# Designing a nanobody against an aminoglycoside acetyltransferase

The binder covers a surface formed by the target's N-terminal strand, its flanking loops and the face of a neighbouring helix. The target is an AAC(3)-I family aminoglycoside 3-N-acetyltransferase from Capnocytophaga stomatis, and the binder is a nanobody with three variable loops, CDR1 to CDR3.

Target sequence: MKLTIKIAKNTAEFKGLLWAYEDAFEWENFQIPKEDYLEKIIRDECCILLIAKQNNEVIGGLTAYLLHNYQIAKSMIYIYDFGIKKAFQNQGIGIQIIDFLKQYALENDIEEIFVSTEQNDNAQALAFYRKSGISEEFNTVNFNYFIA

Starting nanobody: QVQLVETGGGLVQAGGSLRLSCAASGRTFSTYAIAWFRQAPGTEREFVALINSDGSTNYADSVKGRFVISRDNDKNMAYLQMNSLKSEDTAIYYCGASRILNYDDELPADEIDYWGQGTQVTVSS

A model of the two together, with the target as the first chain:
Amino acid sequence: MKLTIKIAKNTAEFKGLLWAYEDAFEWENFQIPKEDYLEKIIRDECCILLIAKQNNEVIGGLTAYLLHNYQIAKSMIYIYDFGIKKAFQNQGIGIQIIDFLKQYALENDIEEIFVSTEQNDNAQALAFYRKSGISEEFNTVNFNYFIA
Amino acid sequence: QVQLVETGGGLVQAGGSLRLSCAASGRTFSTYAIAWFRQAPGTEREFVALINSDGSTNYADSVKGRFVISRDNDKNMAYLQMNSLKSEDTAIYYCGASRILNYDDELPADEIDYWGQGTQVTVSS
């Protein structure tokens, strides 16, 4: 089966990615945002939407953000969401998506891609990243401020 | 980041052959899908042929069996061999590069990230 990986160009492709996330992450009560909100994200040059397609179906992908580093004059890539529909997991698709993103980084003079994920009850994701050619792994603490 | 320059256009009699070249500058040429489009006066750009990074190809129905797309990643070159030319093939031919892994259909023009300036092909009867 032939896998296509590309940057999403329109809201139909973005919706396909969101439905893949809904399946992979088991989002409850998810509703697709309005077209103008999706268009805003697509036009954001700091937002990278990668989709993986098989038989004209979006089966997974990732959402990443460019973070401008001013300590050195090079951008970094932060992987925000990365999901593959359950029926298509464990087929090497995730590694192909990461390799595509690495190649994208090389052509844009980006030296760092980073991602954070849960340490506990998360063995599958941890095993995936550890096999994906990472340079380093370390623990951090996440703090949230919820604003009323 | 990628610059593309087409060469090899010209005047040719119907039934003849012509080979177009697309020279690319920049890193990572080998990872791009390369496509040829064409545009006749008063029309929109039309997909002609695509070659993926793995060498797989797709063609518009109007050129299947007559045109052959190829690439040489060591030289950062792509080629369109055009055989059995018809007057309907008269157009400006554009080379384009796209960041796509394995596109399996006719490539829409809006998927092209970088365009060349084009080369004229004129087929006389």

All structures and binding effects here are computed predictions, not measurements. Residues are numbered sequentially along each chain, without an antibody numbering scheme. Each trial makes substitutions in the parent sequence, the best nanobody so far.

## Trial 1

The variant changing threonine 31 to isoleucine, serine 56 to methionine and aspartate 110 to tyrosine is, as modelled, a weaker binder. In the parent, Thr31 rests against target Gln103, Ser56 hydrogen-bonds to target Lys2, and Asp110 grazes target Lys9. All three replacements are larger and more hydrophobic, perhaps a poor match for these polar partners, but no reliable pose emerges to test this.

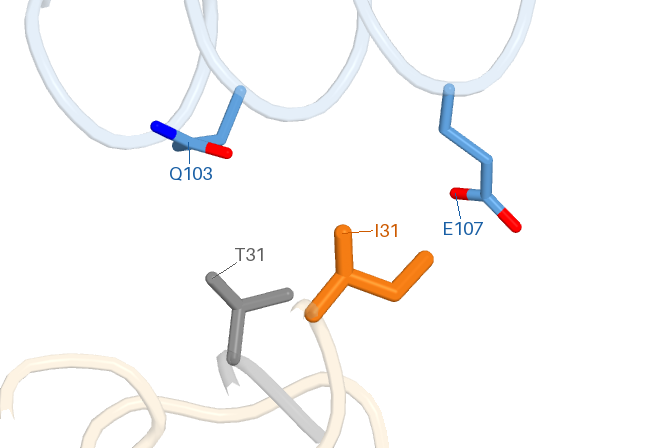
Threonine 31 to isoleucine near target Gln103 and Glu107, with the old side chain gray, the new one orange and target residues blue. Only one of the repeated predictions is pictured each time, with dashes for its possible hydrogen bonds; a bond that most other predictions lack is treated as absent in the text.

## Trial 2

The sequence changing asparagine 102 to proline is predicted to bind far more loosely. Asn102, in CDR3, touches target Lys2 and hydrogen-bonds to the target's Leu3 backbone and, through its own backbone, to Thr4. The variant cannot be placed confidently. Proline lacks an amide hydrogen and restricts the backbone, which plausibly disrupts the loop's fit along the strand.

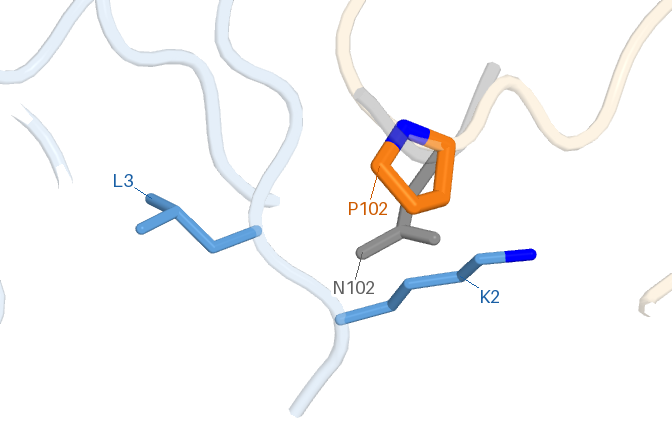
Asparagine 102 to proline, overlaid on the parent's pose, near target Lys2 and Leu3.

## Trial 3

With threonine 31 to serine, tyrosine 32 to phenylalanine and asparagine 102 to glycine, we would expect stronger binding than the parent's. Ser31 still contacts target Gln103. Phe32 packs against target Glu107 without the old hydrogen bond, while binder Tyr114 gains both packing and a hydrogen bond there. Gly102 retains only the backbone bond to target Thr4. Glycine's flexibility may help CDR3 settle, although no substitution can be credited alone. This variant becomes the parent sequence.

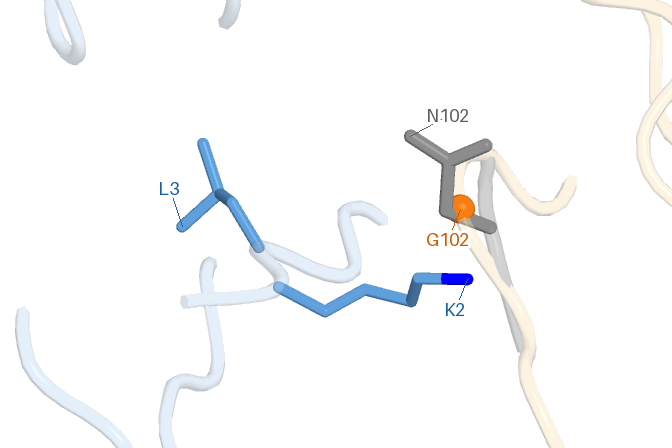
Asparagine 102 to glycine near target Lys2 and Leu3.

## Trial 4

Changing serine 31 to lysine, phenylalanine 32 to leucine and aspartate 110 to tyrosine gives a seemingly weaker binder in the model. Lys31 keeps the contact with target Gln103, and Tyr110 lies more fully against target Lys9. Leu32, however, loses the ring's contact with target Glu107, a possible cause of the decline.

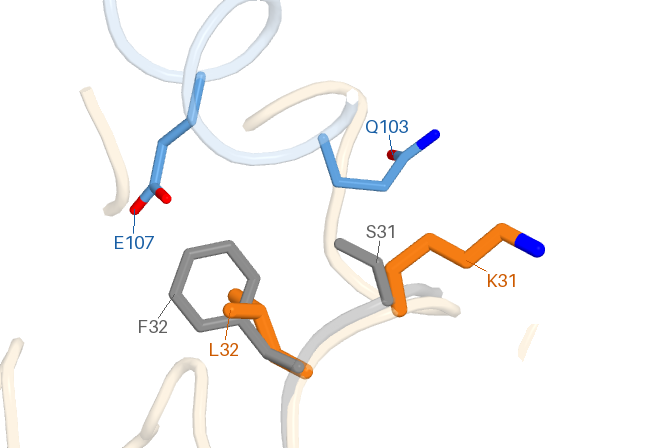
Serine 31 to lysine and phenylalanine 32 to leucine near target Gln103 and Glu107.

## Trial 5

The sequence containing serine 31 to isoleucine and aspartate 104 to serine is predicted to bind more loosely. Ile31 reaches beyond target Gln103 to Tyr104 and Glu107, while binder residue 104 trades contact with target Lys2 for packing and a hydrogen bond at Thr4. The nanobody also sits differently, so the added contacts may belong to a less favorable arrangement.

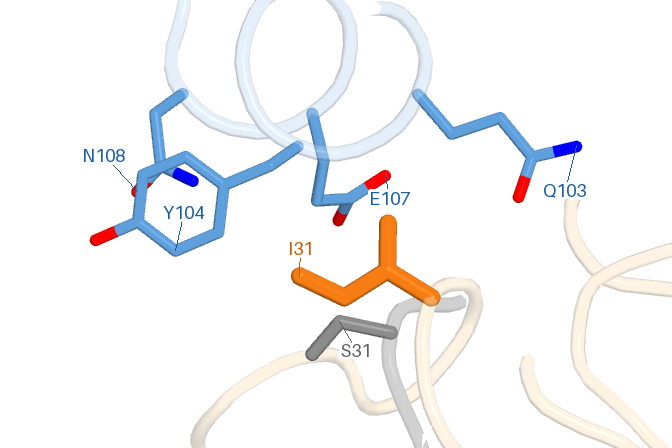
Serine 31 to isoleucine, with the parent overlaid on the new pose, near target Gln103, Tyr104 and Glu107.

## Trial 6

For aspartate 110 to asparagine with aspartate 113 to serine, expected binding is far weaker than the parent's. No dependable pose is found. Asp110 only brushes target Lys9, whereas Asp113 forms a salt bridge with it. Removing both negative charges probably leaves this lysine poorly complemented.

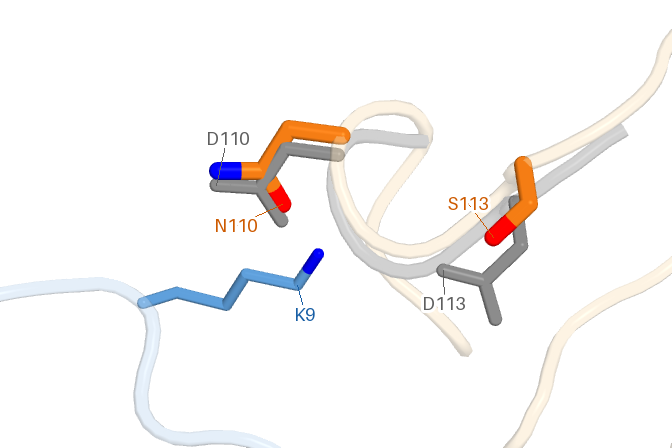
Aspartate 110 to asparagine and aspartate 113 to serine near target Lys9.

## Trial 7

Modelled with the target, the variant changing arginine 99 to tyrosine and tyrosine 114 to histidine appears to be a weaker binder. Arg99 lies against target Ile7, Phe100, Tyr104 and Glu107 and forms a salt bridge with the glutamate. Tyr99 keeps only packing against the last two, and His114 loses steady contact. Binder Val2 and Thr28 gain contacts with Glu107, apparently without making up the loss.

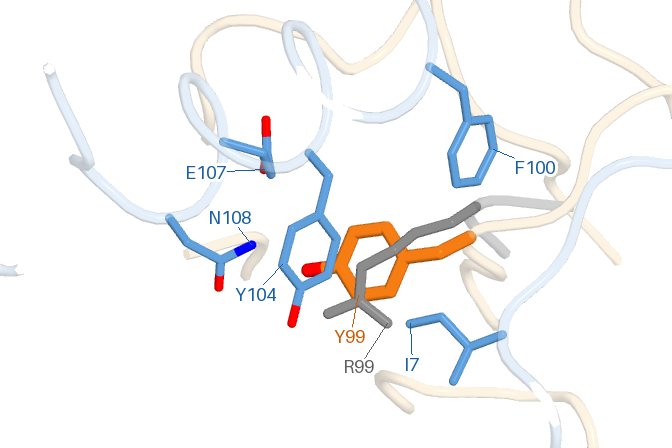
Arginine 99 to tyrosine near target Ile7, Phe100, Tyr104 and Glu107.

## Trial 8

The sequence containing leucine 101 to tyrosine and tyrosine 103 to phenylalanine is predicted to bind more tightly. Like the leucine, Tyr101 makes a backbone-to-backbone hydrogen bond with target Ile5 and packs against target Ile5 and Phe100. Phe103 remains peripheral, skimming target Lys2 as well as Thr4. A broader ring at 101 may cover the hydrophobic patch better, but the nearly unchanged contacts cannot establish this. Both substitutions enter the parent sequence.

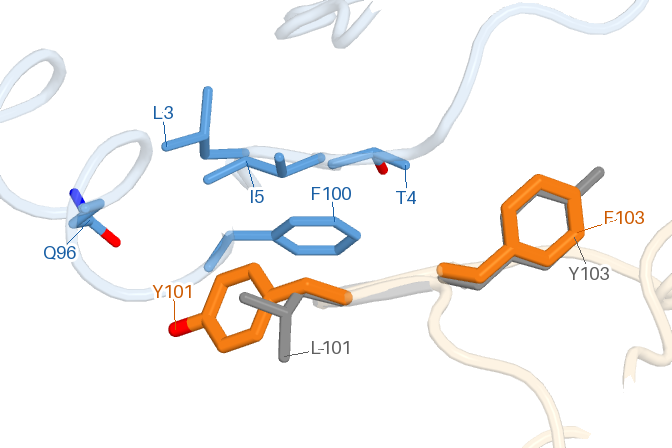
Leucine 101 to tyrosine and tyrosine 103 to phenylalanine near target Thr4, Ile5, Gln96 and Phe100.

## Trial 9

For aspartate 54 to serine, we would expect binding to be stronger than the parent's. Asp54, in CDR2, only grazes target Lys2, and Ser54 makes no lasting contact. Elsewhere, binder Asp104 gains a salt bridge with Lys2, and Arg99 shifts its packing from target Glu107 to Ile7. Hydrogen bonds from binder Ser56 to Lys2 and Gly102 to Thr4 disappear. The benefit seems indirect: removing a competing carboxylate may free the lysine to pair with Asp104. Ser54 is carried forward.

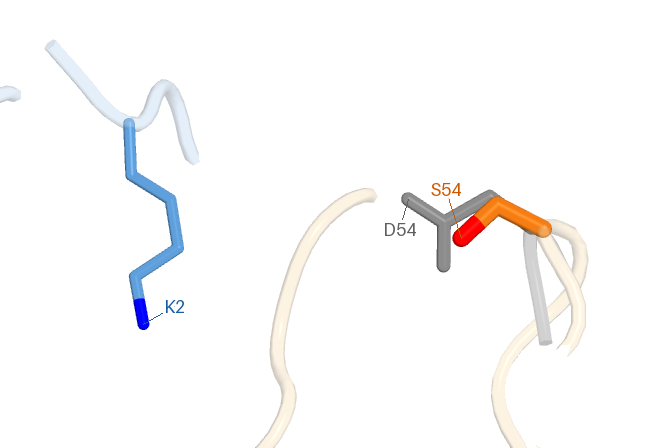
Aspartate 54 to serine near target Lys2.

## Trial 10

The variant changing arginine 27 to alanine, arginine 99 to serine and isoleucine 100 to asparagine is modelled as a much weaker binder. Its placement is uncertain. Arg27 has only glancing contacts with target Leu106 and Asp109, so the likelier causes lie in CDR3. Serine cannot reproduce Arg99's reach or charge, and asparagine replaces the hydrophobic surface that Ile100 lays against target Thr4 and Lys6.

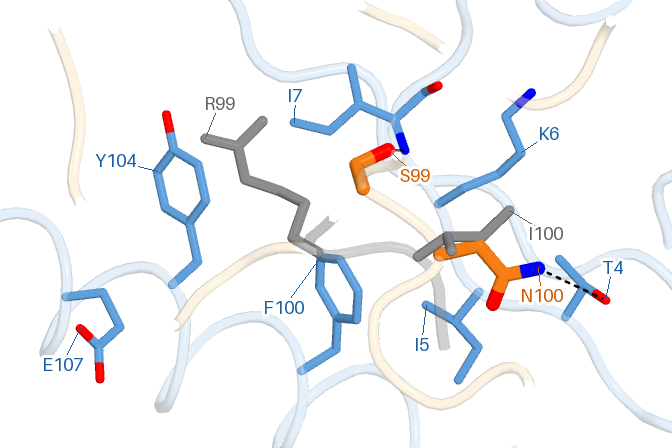
Arginine 99 to serine and isoleucine 100 to asparagine near target Thr4, Lys6, Phe100 and Glu107.

## Trial 11

The sequence containing arginine 99 to valine and glutamate 111 to tryptophan is predicted to bind far more loosely. In the parent, Arg99 pairs with target Glu107, while Glu111 pairs with target Lys6 and leans on Lys9. Neither replacement can form a salt bridge, which may explain why no convincing pose emerges.

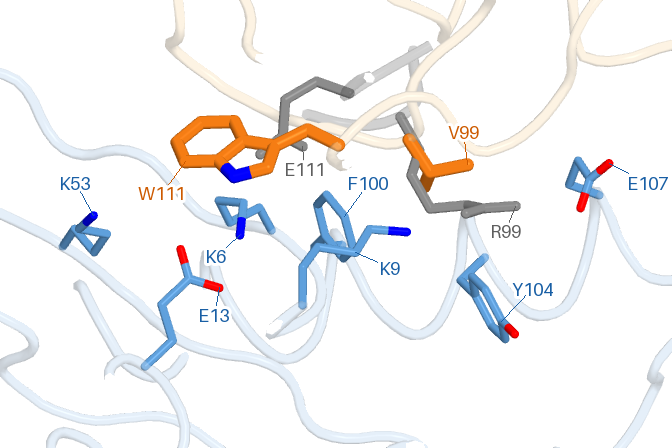
Arginine 99 to valine and glutamate 111 to tryptophan near target Lys6, Lys9, Tyr104 and Glu107.

## Trial 12

With serine 31 to glycine and glutamate 111 to aspartate, we would expect much weaker binding. Gly31 loses touch with target Gln103. The shorter Asp111 keeps the Lys6 salt bridge and stays near the like-charged target Glu13, but no longer packs against Lys9. Binder Arg27 gains contacts with target Glu107, while Thr28 leaves the helix and Arg99 leaves Ile7. Conserving charge seems insufficient when this much packing is lost.

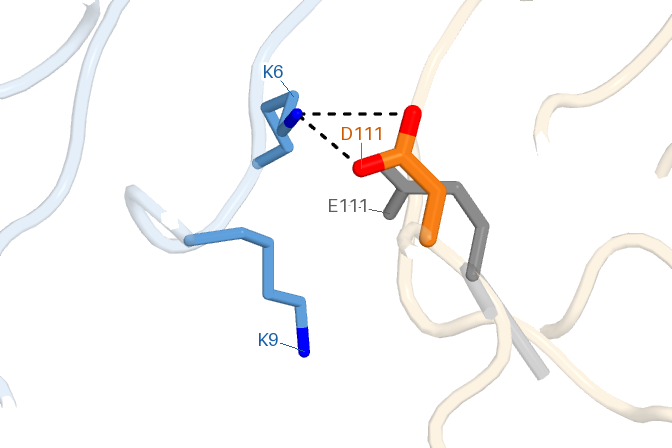
Glutamate 111 to aspartate near target Lys6 and Lys9.

## Trial 13

Changing serine 31 to lysine, aspartate 113 to tryptophan and tyrosine 114 to leucine yields a far weaker binder in the model. There is no trustworthy pose. Tryptophan cannot replace Asp113's salt bridge to target Lys9, nor leucine Tyr114's hydrogen bond to target Glu107. These losses may matter more than Lys31, which still contacts target Gln103 in trial 4.

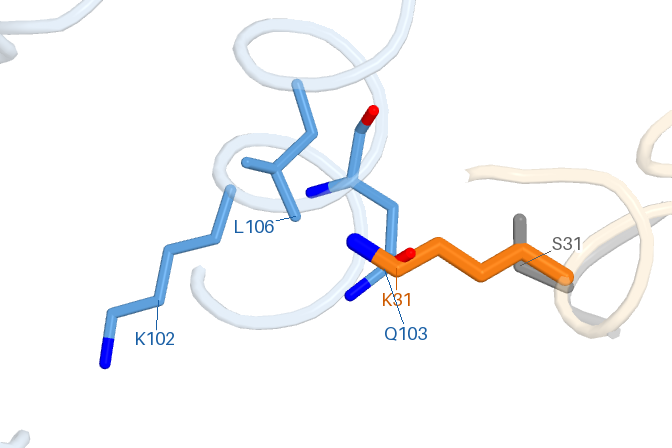
Serine 31 to lysine, overlaid on the parent's pose, near target Lys102, Gln103 and Leu106.

## Trial 14

The sequence containing arginine 99 to phenylalanine, aspartate 110 to asparagine and aspartate 113 to isoleucine is predicted to bind more loosely. Phe99 packs against target Phe100, Gln103 and Tyr104 but loses Ile7 and the Glu107 salt bridge. Asn110 and Ile113 merely brush target Lys9. Binder Thr28 and Ser31 gain hydrogen bonds to the helix, and Phe103 settles against target Thr4, yet these seem not to offset two missing salt bridges.

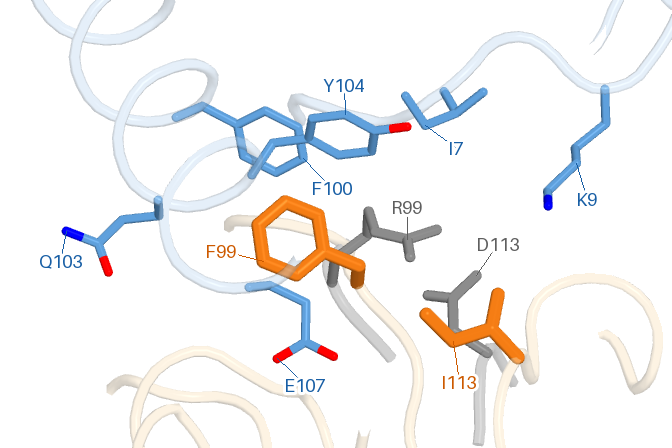
Arginine 99 to phenylalanine and aspartate 113 to isoleucine near target Lys9, Phe100, Tyr104 and Glu107.

## Trial 15

For glycine 102 to glutamate, expected binding is far weaker than the parent's. Gly102 lightly touches target Lys2, Leu3 and Thr4, and the variant has no reliable pose. Together with the proline result, this suggests that the loop needs a backbone shape or close fit that glycine and asparagine allow more readily.

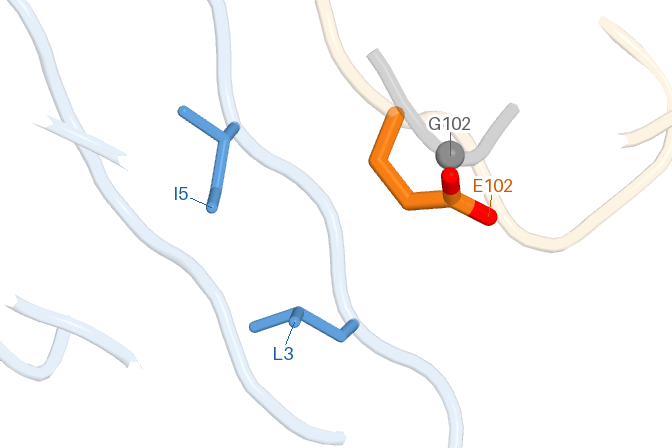
Glycine 102 to glutamate near target Leu3 and Ile5.

## Trial 16

The variant changing tyrosine 101 to lysine and glutamate 111 to glycine is modelled as a much weaker binder. It cannot be positioned with confidence. Tyr101 covers target Ile5 and Phe100 and, in the current parent, also hydrogen-bonds to target Gln96. Lysine would bring a charge to that hydrophobic patch, while glycine removes the salt bridge to target Lys6. Either could contribute.

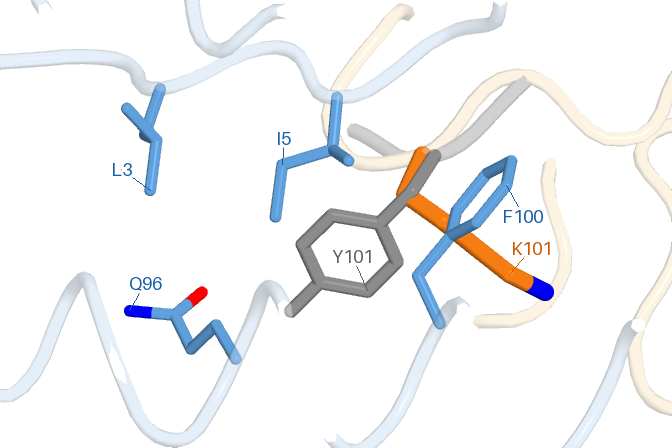
Tyrosine 101 to lysine near target Ile5, Gln96 and Phe100.

## What the target wants from a binder

The best design comes from trial 9 and carries Ser31, Phe32, Ser54, Tyr101, Gly102 and Phe103. Its interface is modelled confidently, and its predicted binding is far stronger than the starting nanobody's.

Final nanobody: QVQLVETGGGLVQAGGSLRLSCAASGRTFSSFAIAWFRQAPGTEREFVALINSSGSTNYADSVKGRFVISRDNDKNMAYLQMNSLKSEDTAIYYCGASRIYGFDDELPADEIDYWGQGTQVTVSS

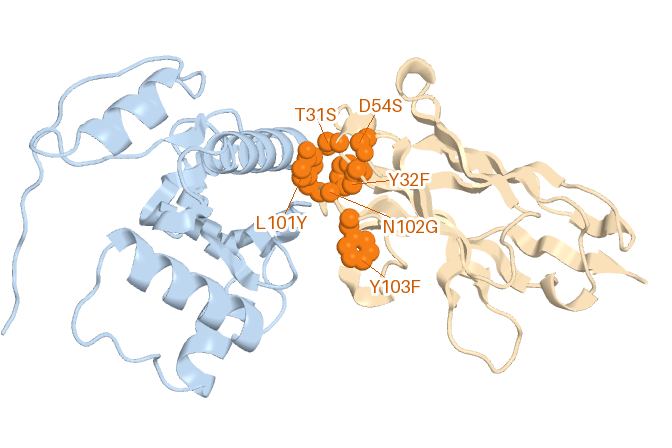
The final complex, with the target pale blue, the binder pale orange and side chains that differ from the start as orange spheres.

The predictions favor a CDR3 that follows the target strand, with hydrophobic Ile100, an aromatic residue at 101 covering target Ile5 and Phe100, and glycine at 102. Acidic binder residues meet the target's lysines: Asp104 pairs with Lys2, Glu111 with Lys6 and Asp113 with Lys9, while position 54 does better with neutral serine.

On the helix, the predictions favor Arg99 for its long packing surface and its salt bridge to target Glu107, which binder Thr28, Phe32, Tyr114 and the backbone of Gln1 also engage. A small polar residue at 31 suits target Gln103.

The clearest substitutions to avoid are proline and glutamate at 102, each tested alone. Evidence from combined substitutions also argues against replacing Arg99, shortening or neutralizing Glu111, removing the charge at 113, or putting lysine at 101. In these models, extra peripheral contacts do not make up for lost salt bridges.